The site to be covered on this MliC family protein from Bacteroidota mixes two kinds of chemistry. Aromatic and aliphatic side chains on its strands lie beside glycine-containing loops, exposed backbone groups and several carboxylates, so a binder has to bury nonpolar surface without stranding the polar groups around it. The binder here is a helical minibinder of 64 residues. All structures and effects are computed, and none comes from experiment.

Target sequence: MANKILVIAMLTVLFLNSCKETPTQESAENTTSETFKNGVDDIVTSTFTDKDGKKLELTFNNTKGTATLSLNGETIELVAQKSASGIWYKNENYELRGKGNDIQLTKDGNVIFEHQDDKVNVEAKNNLGDVLNMTFNNTEGTVKAYLNGGAQIDLVEEKAASGIWYKNDHYELRGKGDNYTLKKDGKTVFNN

Starting binder sequence: NEEDVEKQNPEVRRLLREAEEFAEKHEHQRLPPLIFQFENSPPSQRLRVYRTLRRELRRARREQ

In the starting model, binder F36 on helix 2 lies among target F48, F60, I87, I103 and the G98–G100 stretch. Binder N40 hydrogen-bonds nearby, while Q45 and R48 on helix 3 engage target residues D42 to T45. Each candidate is built on, and compared with, the best design so far, called the template. Replacements always refer to the binder.

Carrying P32N/P33I, the binder forms an interaction with the target that is predicted to be stronger than that of the starting design. The helix 2 prolines rested against target G86 and I87. Binder N32 now hydrogen-bonds to the backbone of target S83 and lies along S85 and G86, while binder I33 reaches target Y89 as well as I87. Binder Q29 also gains a hydrogen bond to the target Q81 backbone. Either the polar or the nonpolar gain could be responsible. This candidate becomes the template.

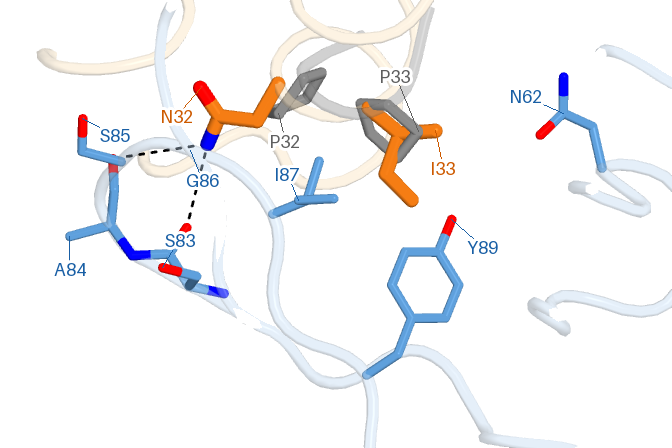
P32N/P33I beside target S83, G86, I87 and Y89, with old side chains gray, new ones orange and target residues blue. Dashes in these pictures mark polar contacts in a single prediction; the text counts only contacts that most of the models share.

E27G/I33M is likely to be highly detrimental to binding, relative to the template. Glycine in the binder's loop gives up the contact of E27 with target A84, and M33 only grazes target N62, I87 and Y89. The flexible methionine may fit less snugly than branched isoleucine, although the glycine could also loosen the loop.

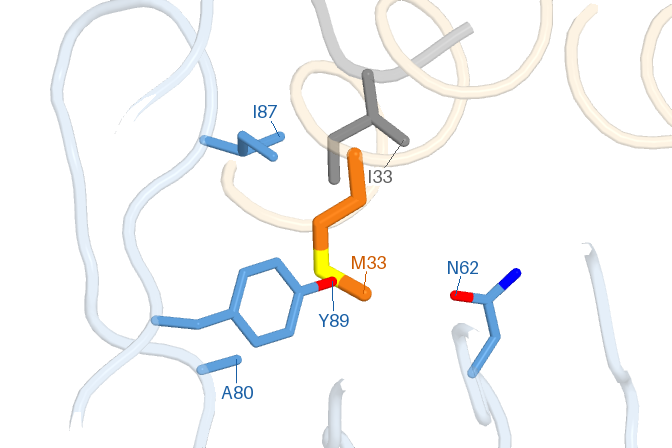
I33M with target N62, A80, I87 and Y89.

K7R/R30V/N40Q renders the binder less potent in the prediction. Binder N40 made hydrogen bonds with target S46, G100 and N101; the longer Q40 touches S46 and F48 but keeps none of those bonds. Binder R7 lacks the salt bridge that K7 formed with target E140, and binder V30 picks up target T32 and F36. The pose shifts, costing binder E39 and Q45 hydrogen bonds as well, so the new contacts apparently fail to repay the polar losses.

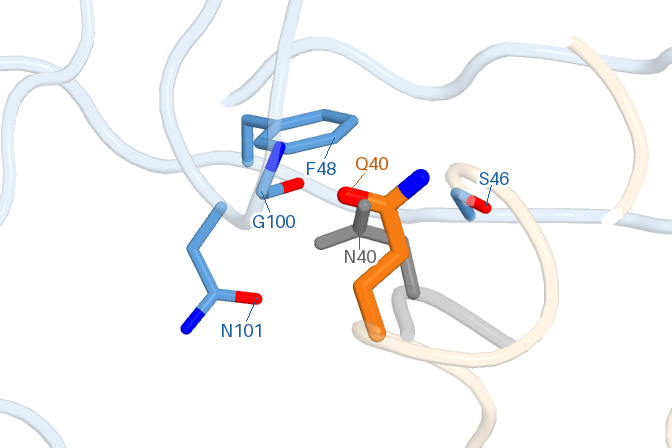
N40Q with target S46, F48, G100 and N101.

If the binder is given E39H/N40D, it will likely bind far worse. No reliable pose emerges, so only the old contacts offer clues. Histidine removes a negative charge near target E140, but aspartate lacks the amide donor with which binder N40 can bond to the target G100 backbone. It would also put a charge beside target F48, plausibly a costly change.

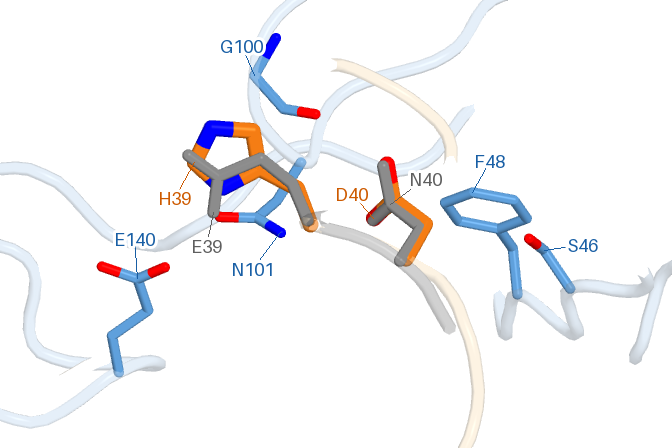
E39H/N40D laid onto the template's pose, with target S46, F48, G100, N101 and E140.

Swapped into the template, I33M/Q45E severely impairs predicted binding. The pose moves, and binder M33 meets target N62 instead of I87 and Y89. On helix 3, Q45 touched target V44 and hydrogen-bonded to T45, whereas E45, unable to donate through its side chain, holds no stable contact. Methionine at 33 again accompanies a large loss, though never as the sole replacement.

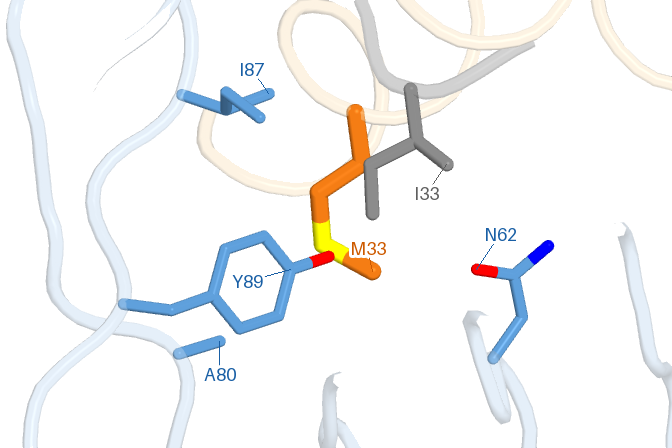
I33M with target N62, A80, I87 and Y89.

With Q29V/N32T/Q45W, the modelled interaction is far weaker than the template's, and the binder cannot be placed with confidence. These replacements remove the amides that bonded to target Q81, S83 and T45, respectively. Valine and threonine are shorter and less favorable in a helix, and tryptophan is much bulkier, so several explanations remain open.

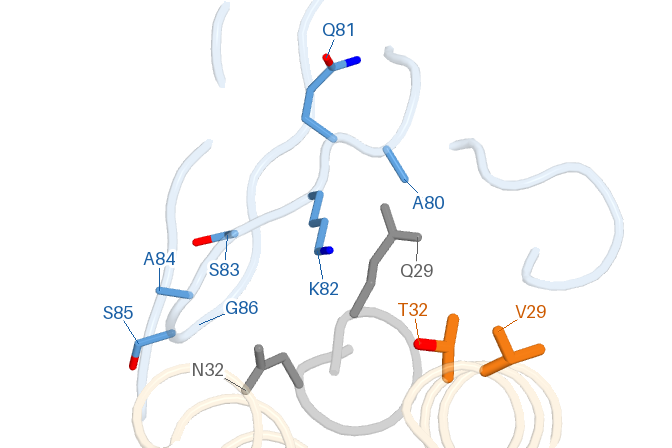
Q29V/N32T laid onto the template's pose, with the target segment A80–G86.

E24T/F36N is expected to be very harmful to binding, and yields no trustworthy pose. Binder E24 on helix 1 only skimmed target A84 and S85, whereas binder F36 filled the hollow bounded by target F48, F60, I87 and I103. Replacing that ring with a small polar amide is the more probable cause.

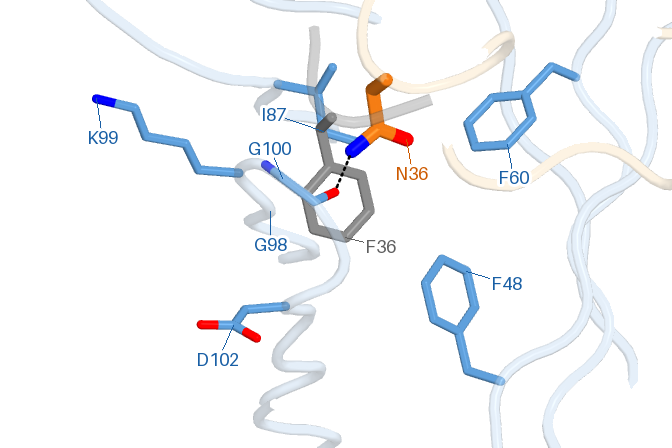
F36N with target F48, F60, I87 and G98–G100.

K7R/R55Q leaves the binder about as potent as the template in the calculation. Arginine at binder loop position 7 here preserves the salt bridge to target E140, and Q55 on helix 3 turns a marginal contact into a hydrogen bond with target S33. The added bond brings no evident benefit, and the template is unchanged.

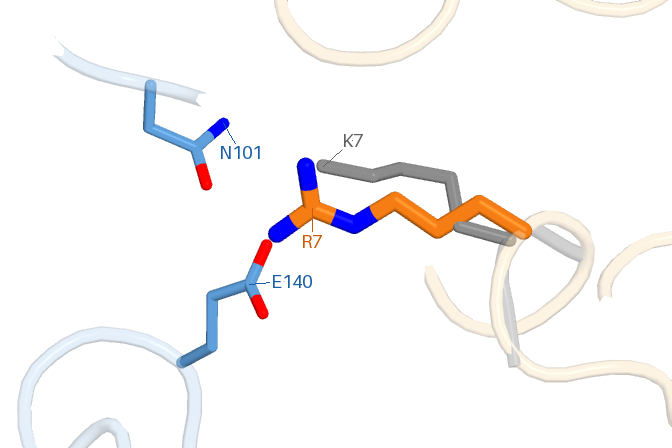
K7R with target N101 and E140, the old binder laid onto the new pose.

Given E27Q/E39Y, the binder will probably bind the target worse. Binder Q27 keeps the contact with target A84. Binder Y39 retains the backbone hydrogen bond to target N101, leans on G100 and removes the like-charge pairing with E140. These contacts do not explain the loss.

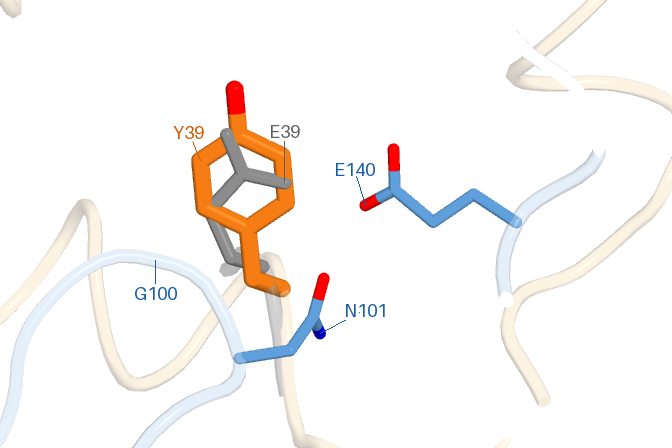
E39Y with target G100, N101 and E140.

Introducing K7E/S41T does not appreciably alter predicted binding. Binder E7 trades a salt bridge with target E140 for a like-charge approach, while T41, in the loop after helix 2, gains a hydrogen bond to the target T45 backbone that serine lacked. The effects may cancel, or both may be small. Neither replacement is kept.

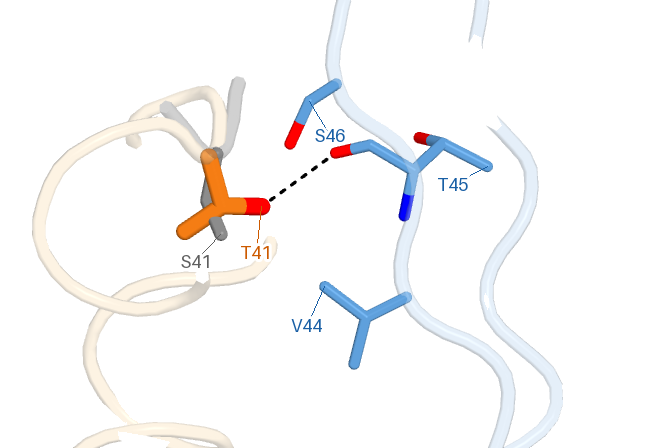
S41T with target V44, T45 and S46.

Bearing I33V/R48E, the binder makes a much weaker computed interaction than the template does. The smaller V33 keeps target I87 but loses Y89. On helix 3, R48 formed a salt bridge with target D42 and a hydrogen bond to the I43 backbone; E48 makes neither and sits near the acidic target E34. Binder Q29 also loses its bond to target Q81. Charge reversal at this acidic edge is a likely contributor.

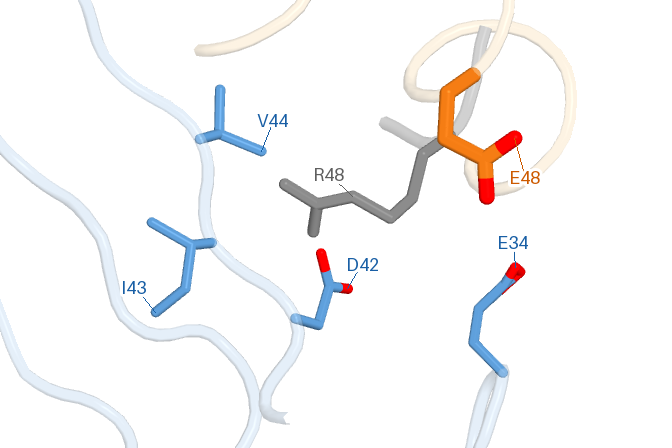
R48E with target E34, D42, I43 and V44.

N32I/F36L/R62P is likely to be strongly unfavorable for binding, with no dependable pose obtained. Isoleucine cannot reproduce the side-chain hydrogen bond of binder N32 to target S83, and leucine offers the hollow less surface than phenylalanine. Binder R62 had no lasting target contact, but proline could disturb the end of helix 3.

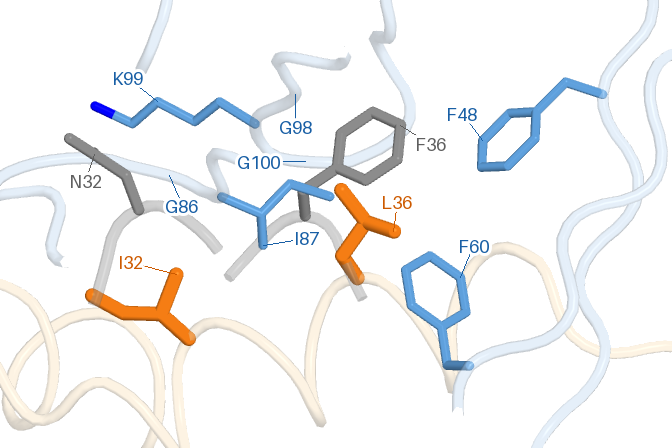
N32I/F36L with target F48, F60, G86, I87 and G98–G100.

L34M/F36I makes the binder far less potent by prediction, and its placement becomes uncertain. Binder L34 merely brushed target N62, which directs suspicion to position 36. Isoleucine remains hydrophobic, so the result suggests that the hollow also needs the size or flat face of the ring.

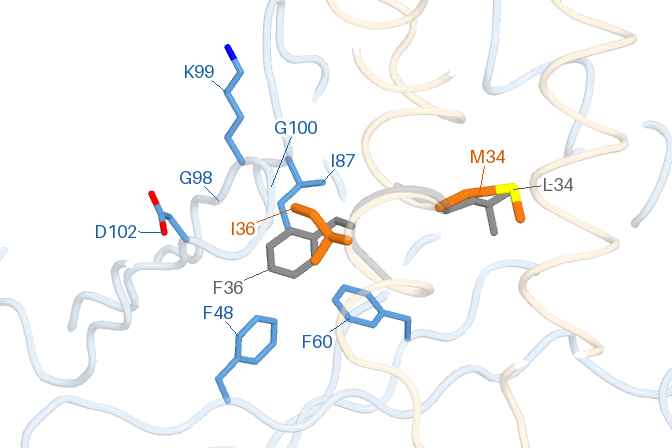
L34M/F36I with target F48, F60, I87 and G98–G100.

If the binder receives Q8K/S41A, it will likely bind the target better. The contacts hardly account for this: binder K8 keeps target V156 but loses the T142 contact of Q8, and binder A41, like the serine, is only loosely near target V44–S46. A longer-range attraction between lysine and the target's nearby carboxylates is one possibility. Both replacements enter the template.

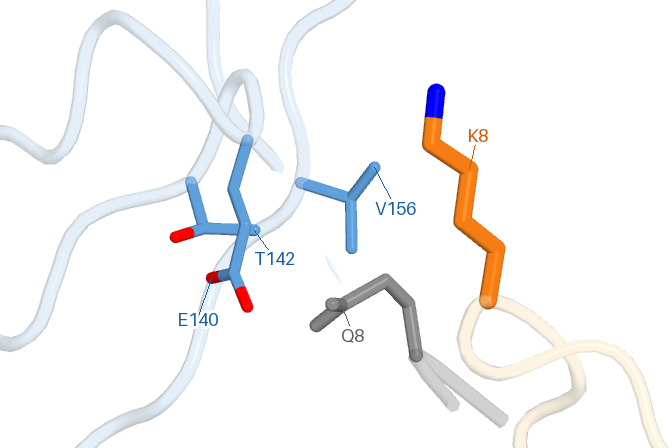
Q8K with target E140, T142 and V156.

Placed in the new template, K7Q/F36L/R59Q sharply reduces expected binding and leaves the pose unresolved. Binder K7 was by now only marginally in touch with target N101 and E140, and binder R59 hydrogen-bonded to the target N30 backbone. Loss of that bond may matter, but the feature shared with earlier large losses is removal of the F36 ring.

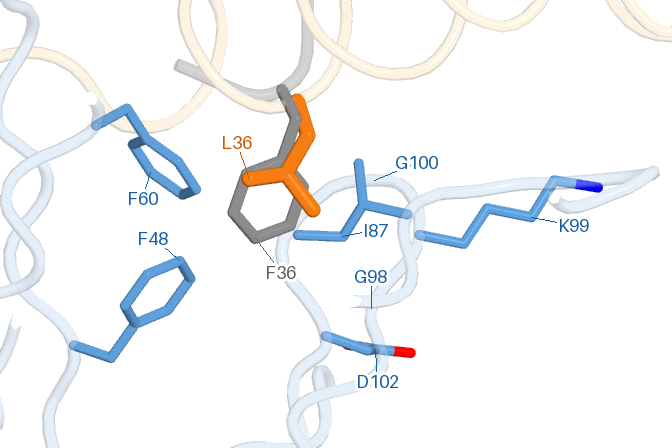
F36L with target F48, F60, I87 and G98–G100.

With N1Q/E24V/N40L, the predicted interaction is far weaker than the template's, and no convincing pose is found. Binder N1 and E24 had little or no target contact. Leucine at 40 could cover target F48 but cannot supply asparagine's side-chain hydrogen bonds to the G100–N101 loop. Together with the glutamine and aspartate candidates, this suggests that both the length and the neutral amide of N40 matter.

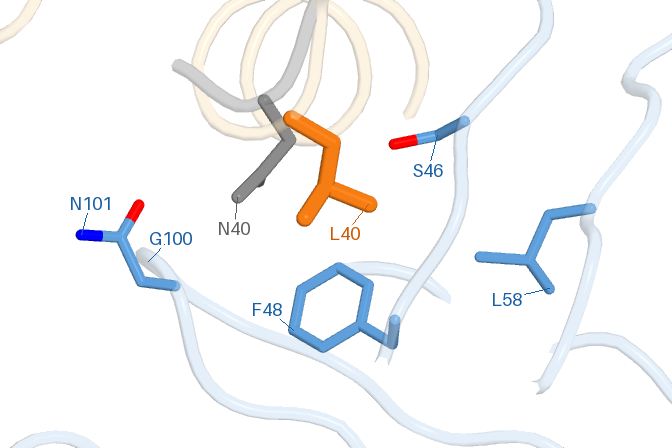
N40L with target S46, F48, L58, G100 and N101.

K7M/Q29L/E39R is likely beneficial for binding, relative to the template. Binder R39 keeps the contact with target G100 and, although the backbone bond to N101 is lost, forms a salt bridge with E140. Binder M7 stays peripheral, and L29 gives up the hydrogen bond to target Q81, only grazing Q81 and K82. The new charge pair, which tyrosine at 39 could not offer, is the most plausible source of the gain, though it is not tested alone. All three replacements are kept.

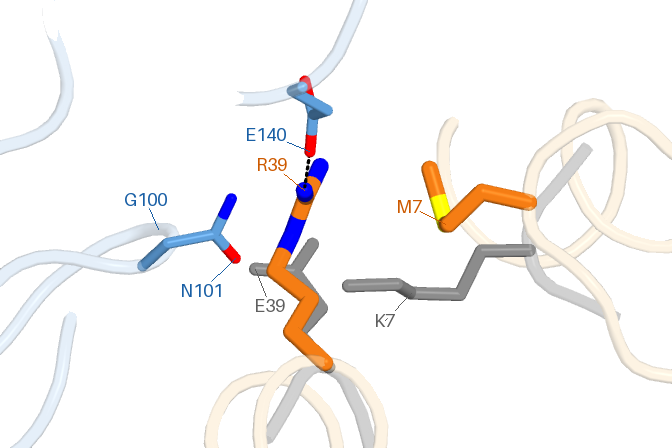
K7M/E39R with target G100, N101 and E140.

The best design overall carries K7M/Q8K/Q29L/P32N/P33I/E39R/S41A. It has a confidently modelled interface and is predicted to bind far better than the starting design.

Final binder sequence: NEEDVEMKNPEVRRLLREAEEFAEKHEHLRLNILIFQFRNAPPSQRLRVYRTLRRELRRARREQ

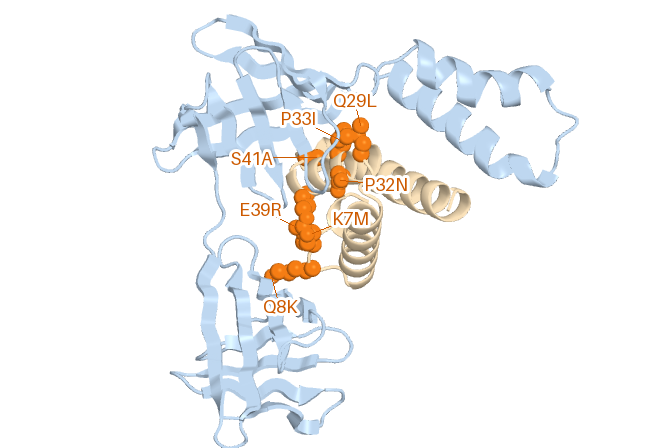
The final complex, with the target pale blue, the binder pale orange and side chains that differ from the start as orange spheres.

The predictions favor an interface centered on binder helix 2, with phenylalanine at 36 among target F48, F60, I87 and I103, and asparagine at 40 bonding to target S46 and G100. They also favor asparagine at binder 32 for the target S83 backbone and isoleucine at 33 against target I87. On helix 3, glutamine at 45 suits target T45. Toward the target's carboxylates, the preferred design presents arginines: binder R39 to E140, R48 to D42, R17 to D154 and R14 to D169, the last two untested by replacement. Binder position 7 appears tolerant, and an extra peripheral hydrogen bond need not help. Since every candidate combines replacements, these assignments are inferences. On that basis, the predictions argue against smaller or polar residues at binder 36, departures from asparagine at 40, methionine or valine at 33, and acidic side chains at 45 or 48.